Nanobody designs against acyl carrier protein

The target is acyl carrier protein from Bacillota.

Target sequence: MNFEEKIISIIKNNTEGKNKDVTISTDIRKDLGIDSFDSLMVITALEDEFSIYIPDTDFEGINTVSDIIRLLLEKYPDLGEKSYD

Starting nanobody (both chains numbered sequentially): QVQLQESGGGLVQAGGSLRLSCAASGGIFSRLSMGWFRQAPGKEREFVAASWASGGLTYYADSVRGRFTISRDNAKNTVYLEMNSLKPEDTAVYYCAALLRQRLPGGRLTAEIFWGQGTQVTVSS

The two are predicted to dock like this:
């Protein structure tokens, strides 16, 4: 799967989004109802999947899936060029 | 295994105050992100407040912002929820929660949530 699809999969697997349509425009707080613990779960899963470090404060002001993608590609541009299981 | 014990719940009149406590054991407290959730009868459990392990970051649900304060005492392995200006709508079982991030053997990162058994808060009109 591509990078965007992998991000959506991680979010669905680590939040209540498993049974919802999640797209790059989905607002993770408003549409998925995630709280600050859900945010930590998602951060941890992203760090684990991509073997990266994401400072907790980088998630301040992040609202949508596309915001997460932009954050990650700004810091780790090579992630967008890979295929994922 | 992280274990959590809540205390401080009870009956209070509207406008009153309570302080909940949650003692944690079975882990390194400074590595735990601590939180409070609540569940009223017939409702889903909802987030109230959190104190993340790193950065001193705190978060509040909109319904409690300005009225509730989360704090922690690392020397006592305890997190607190100071609840002021209580309303009947705050009536619920309040649960302490801890989130532990760990690197497992083999290099995988995990996050796991541990729950207390809950303490009842009842706010009368």
């Amino acid at each position: 799967m591509n990078f965007e699809e992998k991000i959506i999969s991680i979010i669905k697997n680590n939040t209540e989004g498993k049974n919802k349509d999640v797209t790059i425009s989905t607002d993770i707080r408003k549409d998925l109802g995630i709280d600050s613990f859900d945010s930590l779960m998602v951060i941890t899963a992203l760090e684990d999947e991509f073997s990266i470090y994401i400072p907790d404060t980088d998630f301040e002001g992040i609202n949508t899936v596309s915001d997460i993608i932009r954050l990650l590609l700004e810091k780790y541009p090579d992630l967008g060029e890979k295929s994922y299981d | 295994q992280v274990q959590l014990q809540e205390s401080g719940g009870g009956l209070v009149q509207a406008g009153g105050s309570l302080r909940l406590s949650c003692a944690a054991s079975g882990g390194i407290f400074s590595r735990l992100s601590m939180g409070w959730f609540r569940q009223a009868p017939g409702k889903e459990r909802e987030f109230v407040a959190a104190s993340w392990a790193s950065g001193g970051l705190t978060y509040y649900a909109d319904s409690v912002r300005g009225r509730f304060t989360i704090s922690r005492d690392n020397a006592k392995n305890t997190v607190y929820l100071e609840m002021n200006s209580l309303k009947p709508e705050d009536t619920a079982v309040y649960y302490c929660a801890a989130l532990l991030r760990q690197r497992l053997p083999g290099g995988r990162l995990t996050a796991e949530i541990f729950w207390g058994q809950g303490t009842q808060v009842t706010v009368s009109s």

Every structure and binding outcome here comes from computation, and none from measurement.

1. In predicted binding, W52F with L99A is a large step backward from the starting design. In CDR2, W52 hydrogen-bonds to the target's S36 and touches S39, L40, I43 and D56, while L99 in CDR3 covers the target's F37, L40 and M41. The mutant cannot be placed reliably, perhaps because both swaps remove hydrophobic surface.

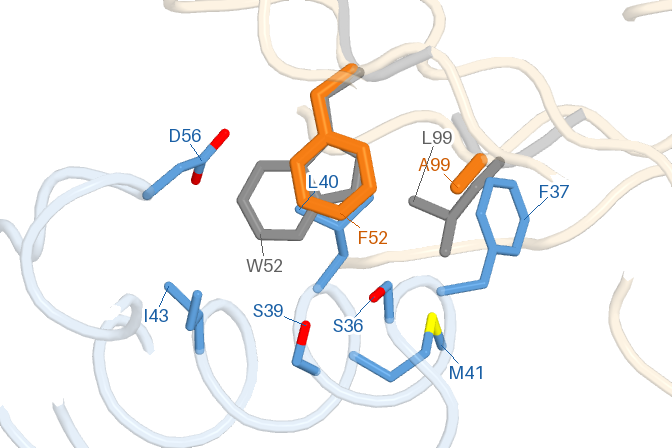
W52F and L99A near target S36, F37 and L40, with old side chains gray, new ones orange and target residues blue. The close-ups each come from a single predicted structure, whose polar contacts are dashed; the text goes by what most predictions agree on, which may be fewer bonds.

2. L99V with L109R likely makes the nanobody a tighter binder. Valine keeps all three hydrophobic contacts at 99. In CDR3, R109 keeps leucine's contacts with the target's E47 and D48, including a backbone hydrogen bond to D48, and adds a salt bridge to E47. Positive charge plausibly suits this acidic patch, though neither swap is tested alone. Both are carried forward.

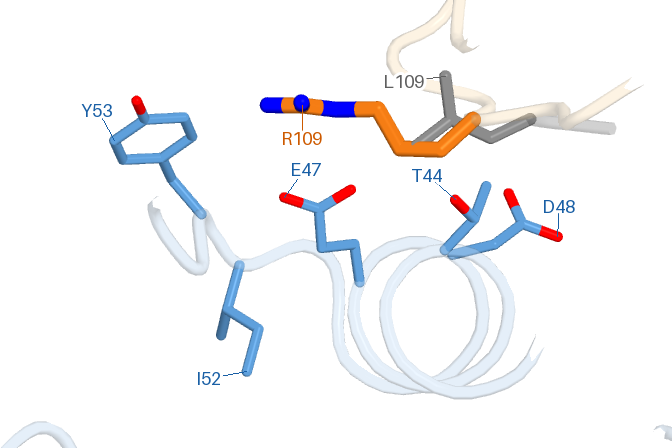
L109R beside target T44, E47 and D48.

3. Under R101K and I113F, both in CDR3, the modelled interface becomes much weaker. R101 touches the target's L40, hydrogen-bonds to T44 and forms salt bridges with E47 and D56, while I113 rests on M41. No dependable pose emerges. Lysine may not sustain arginine's many bonds, or phenylalanine may be too bulky.

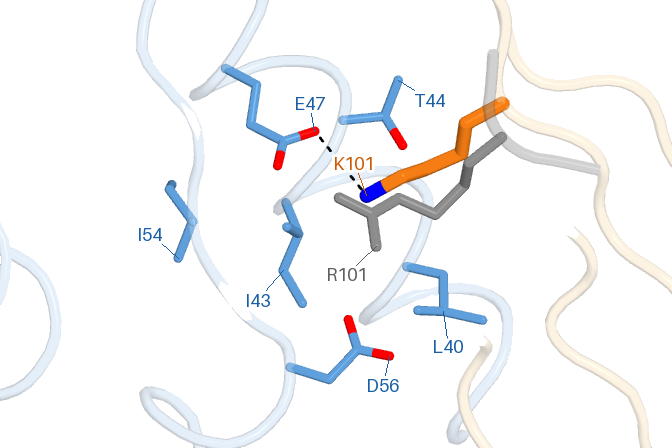
R101K among target T44, E47 and D56.

4. Relative to the best design so far, A50W with S54K is predicted to give a far poorer binder. In CDR2, A50 lies against the target's F37 and S54 hydrogen-bonds to D56. The mutant's placement is uncertain, but tryptophan may simply not fit where alanine does.

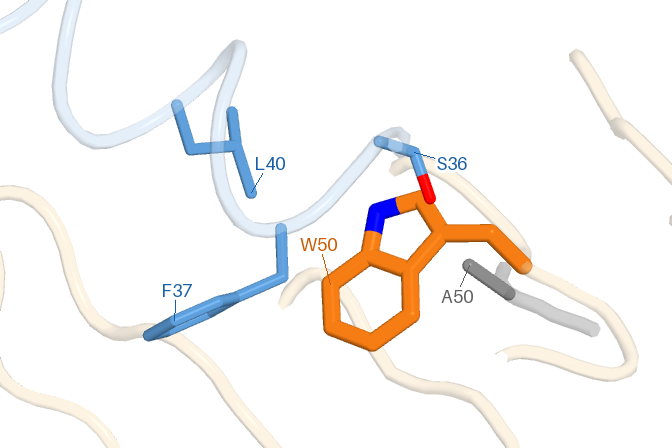
A50W beside target S36, F37 and L40.

5. In computed binding, S33D in CDR1 is an improvement and is kept. Serine only grazes the target's F37 and L40, whereas aspartate sits against L40. The binder's F47 and L57 gain contacts with S36 and D56, respectively. Closer packing may outweigh the costs: D33 lies near the like-charged target D56, and R101 loses its bonds to T44 and E47.

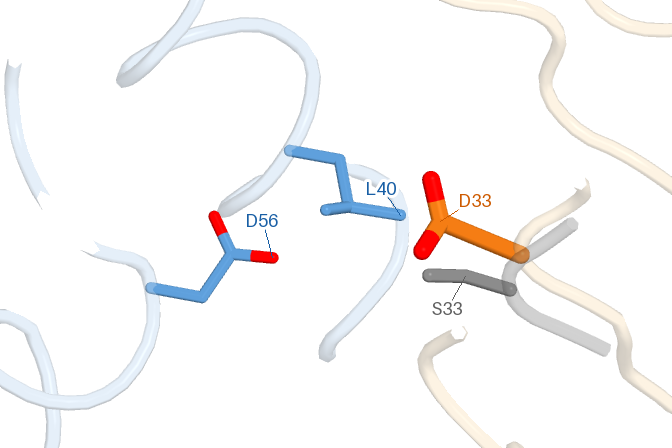
S33D near target L40 and D56.

6. D33S with S54E likely leaves binding neither tighter nor looser. Restoring serine undoes the packing gains of the previous mutant. E54 touches the target's D56 and makes backbone-mediated hydrogen bonds with it, despite their like charges, and the binder's R101 regains its bond to T44. The changes may cancel, and neither swap is kept.

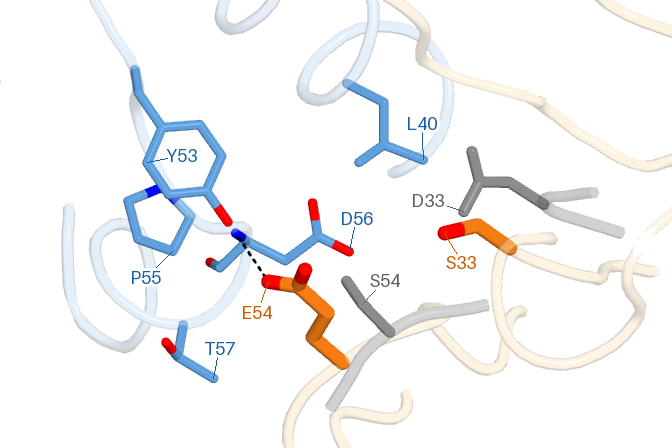
S54E and D33S around target L40, D56 and T57.

7. Under A50K, the interface is expected to become much weaker. Alanine's methyl group meets the target's F37, and with lysine there the complex cannot be modelled with confidence. This lone swap suggests that a long, charged side chain is a poor fit beside that ring.

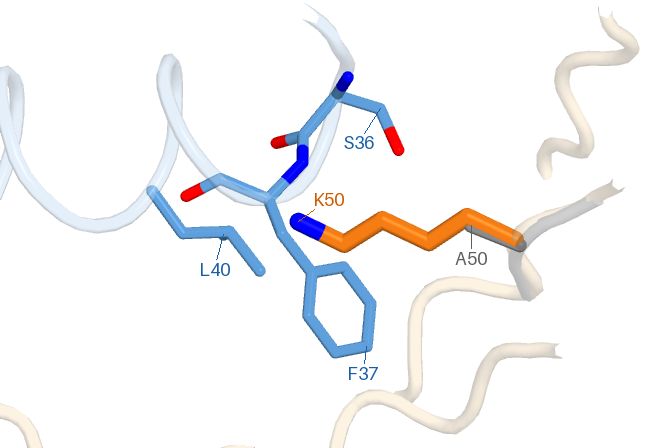
A50K laid onto the earlier design's pose, near target S36, F37 and L40.

8. D33V with M34F, both in CDR1, gives a far poorer predicted binder. Valine removes the charge near the target's D56 and touches F37 and L40, while residue 34 still only brushes F37. The binder's R101 recovers its bonds to T44 and E47, but S54 and L57 lose D56, and V99 loses M41. This mixed picture does not explain so large a drop.

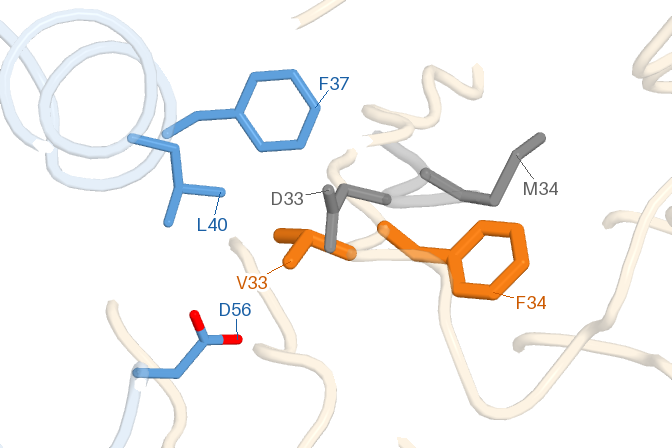
D33V and M34F near target F37, L40 and D56.

9. Y59N with V99N is a large step backward in modelled binding. Y59 in CDR2 leans on the target's S36, and V99 covers F37, L40 and M41. The mutant finds no reliable pose. A polar amide probably suits that hydrophobic patch badly, though losing the tyrosine ring may also matter.

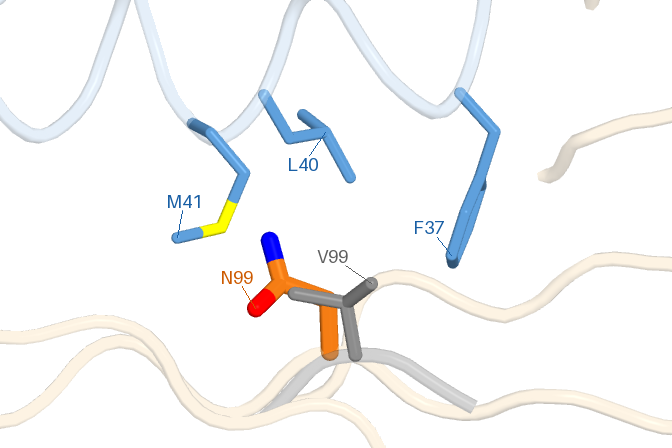
V99N facing target F37, L40 and M41.

10. L57T with R101Y likely makes a much looser binder. L57 in CDR2 lies over the target's D56 and T57, and R101 forms a salt bridge with D56. Threonine is shorter than leucine and tyrosine has no positive charge, so either could be responsible, but the new pose is too uncertain to tell.

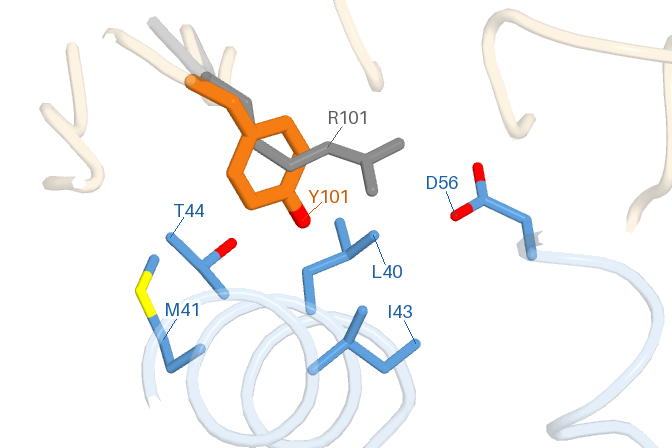
R101Y laid onto the earlier design's pose, near target L40, T44 and D56.

11. Under L57Y and V99I, the computed interface becomes much weaker. Isoleucine keeps valine's three partners. Tyrosine touches the target's T57 but no longer D56, and the binder's F47 and W52 lose S36 and S39, respectively. One or both larger side chains may disturb the fit.

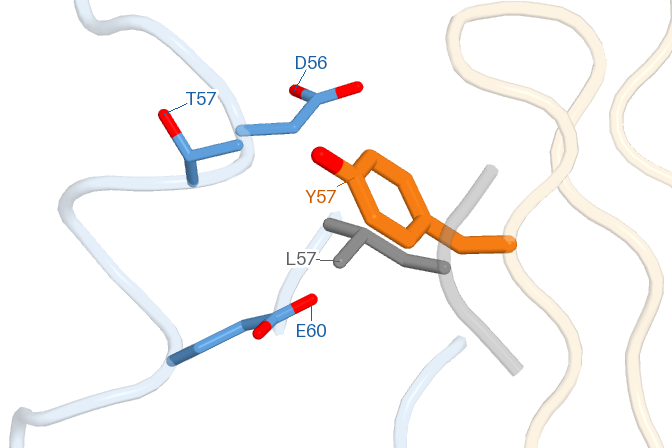
L57Y beside target D56, T57 and E60.

12. Relative to the best design so far, W52Y with S54E is predicted to give a better binder. Tyrosine gives up tryptophan's contacts with the target's S39 and I43, keeps S36, L40 and D56, and adds a hydrogen bond to the S36 backbone. E54 loses serine's bond to D56 and has no lasting partner. The binder's Y59 gains E60, while R108 loses D48. The new hydrogen bond may help, but the swaps' effects are not separated. Both are carried forward.

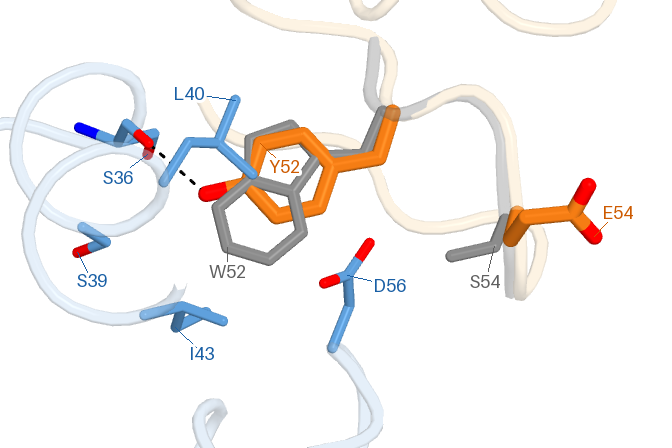
W52Y and S54E near target S36, L40 and D56.

13. In predicted binding, L57Y with R103S is a major setback. L57 now spans the target's D56, T57 and E60, and tyrosine again loses D56. In CDR3, serine drops arginine's faint contact with the target's Y53. New bonds from the binder's Y59 to E60, and from R101 to E47 and the I54 backbone, evidently do not compensate.

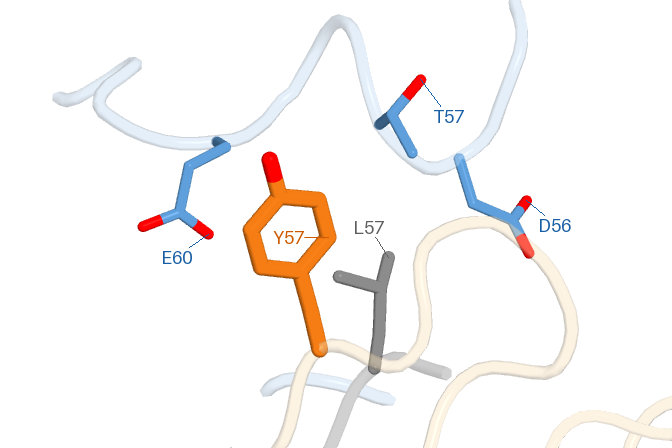
L57Y next to target D56, T57 and E60.

14. V99L with R109I likely loosens binding. Leucine meets the same three target residues as valine. Isoleucine keeps the contacts with E47 and D48 and adds T44, while the binder's R108 regains D48 and I113 loses M41. The cost may come from crowding at 99 or from removing positive charge beside the acidic pair.

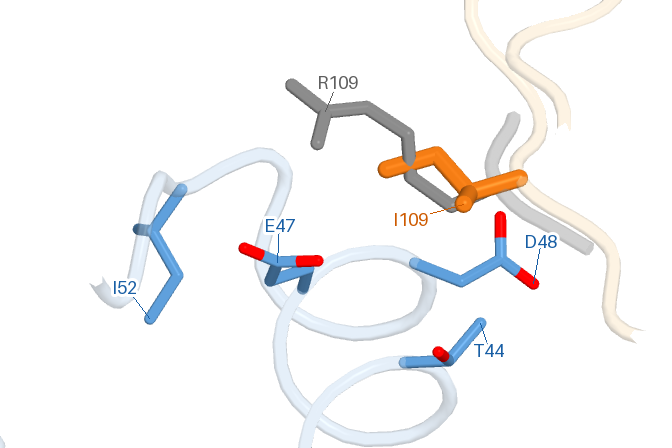
R109I beside target T44, E47 and D48.

15. Under L57F, the interface is expected to weaken. Of leucine's three target partners, phenylalanine keeps only T57, although the binder's Y59 gains a hydrogen bond to E60. A flat ring seems to fit here less well than leucine.

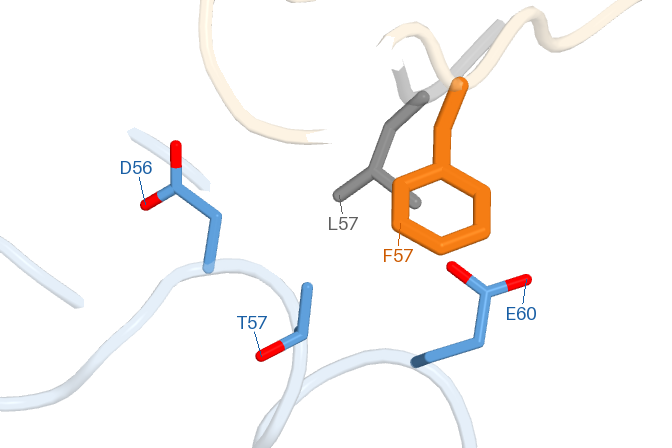
L57F near target D56, T57 and E60.

16. L57P makes the nanobody a poorer binder in the model. Proline also reaches only the target's T57. The binder's R101 gains L40, but V99 loses M41. Proline's short reach and constrained backbone may both contribute.

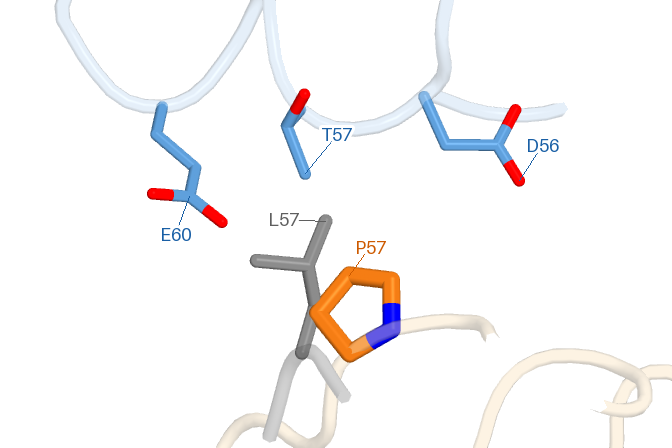
L57P alongside target D56, T57 and E60.

17. In computed binding, L57V is a step backward. Valine still touches the target's D56, T57 and E60, while the binder's Y59 loses E60 and R101 gains L40. Lost contact with D56 therefore cannot explain every result at 57, and leucine's particular length and shape probably matter.

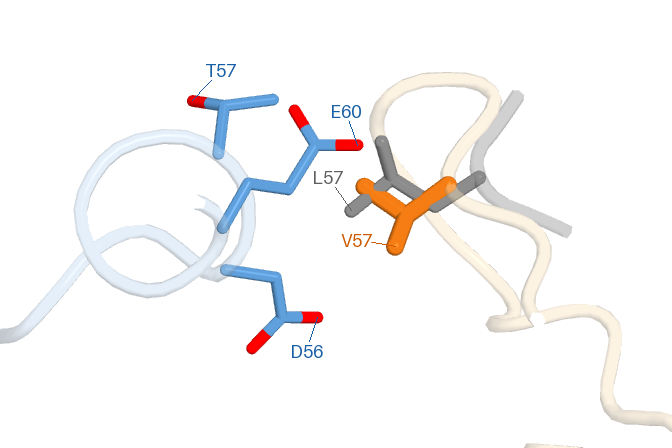
L57V facing target D56, T57 and E60.

18. G35F in CDR1 likely leaves affinity about the same. Glycine scarcely reaches the target's F37, whereas phenylalanine lies against F37 and L40, and the binder's R103 gains a salt bridge to E47. However, the binder's A50 and A97 lose F37, so the ring seems to trade one set of contacts for another. It is not kept.

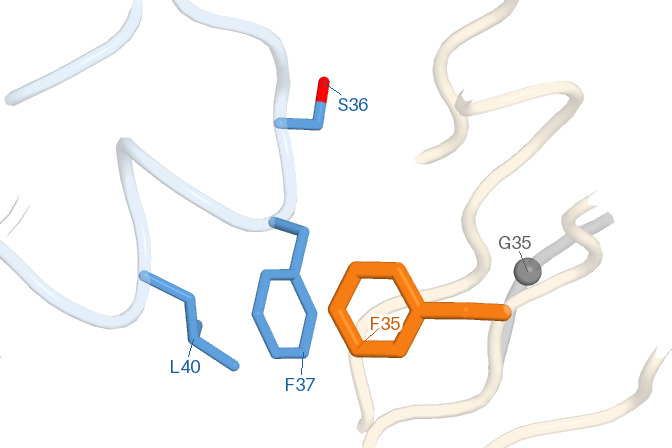
G35F beside target S36, F37 and L40.

19. Under G107R and R109H, both in CDR3, the predicted interface is neither stronger nor weaker. G107 grazes the target's D48, and R107 finds no stable partner. Histidine keeps arginine's contacts and adds a hydrogen bond to E47, so it may be an adequate polar substitute. The binder's R103 also gains a salt bridge to E47. Neither swap is kept.

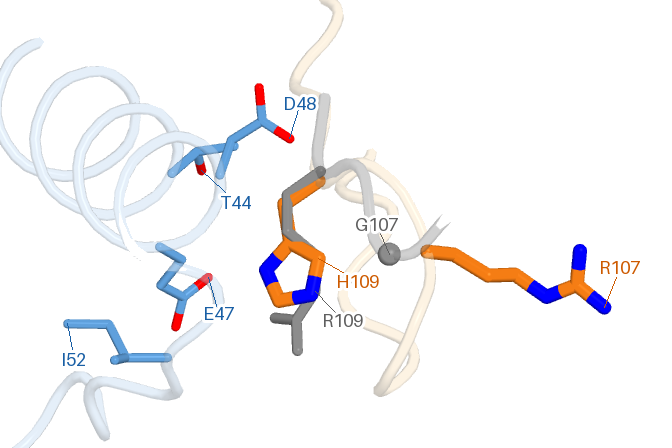
R109H and G107R near target T44, E47 and D48.

The best design overall is mutant 12, which carries S33D, W52Y, S54E, L99V and L109R and is predicted to bind far better than the starting nanobody.

Final sequence: QVQLQESGGGLVQAGGSLRLSCAASGGIFSRLDMGWFRQAPGKEREFVAASYAEGGLTYYADSVRGRFTISRDNAKNTVYLEMNSLKPEDTAVYYCAAVLRQRLPGGRRTAEIFWGQGTQVTVSS

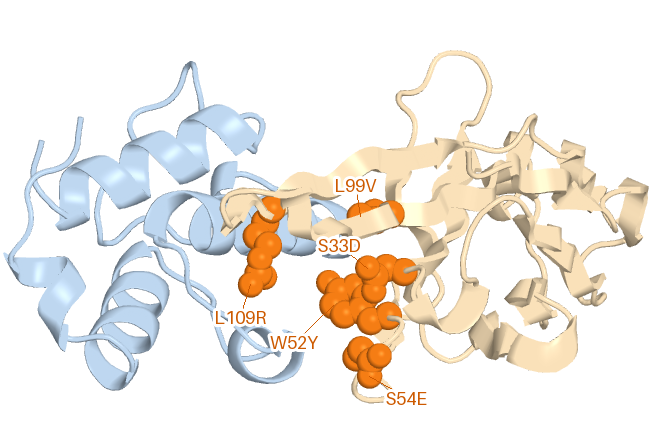
The final complex, with the target pale blue, the binder pale orange and side chains that differ from the start as orange spheres.

The predictions favor covering the target's hydrophobic F37, L40 and M41 with compact nonpolar side chains: the binder's A50, A97, V99, A111 and I113. The framework's F37 and F47 add aromatic contacts at the target's D35. Around the target's S36, D56, T57 and E60, they favor tyrosine at binder position 52, with its hydrogen bond, leucine at 57 and the retained Y59. Aspartate at 33 is preferred to serine despite the acidic D56 nearby.

Toward the target's acidic residues, the predictions favor keeping R101 near D56 and placing arginine, or perhaps histidine, at 109 by E47 and D48. The clearest things to avoid are lysine at 50 and replacing L57 with phenylalanine, proline or valine. Tryptophan at 50, tyrosine at 57, alanine or asparagine at 99 and replacing R101 also look unfavorable, though these are seen only in paired swaps.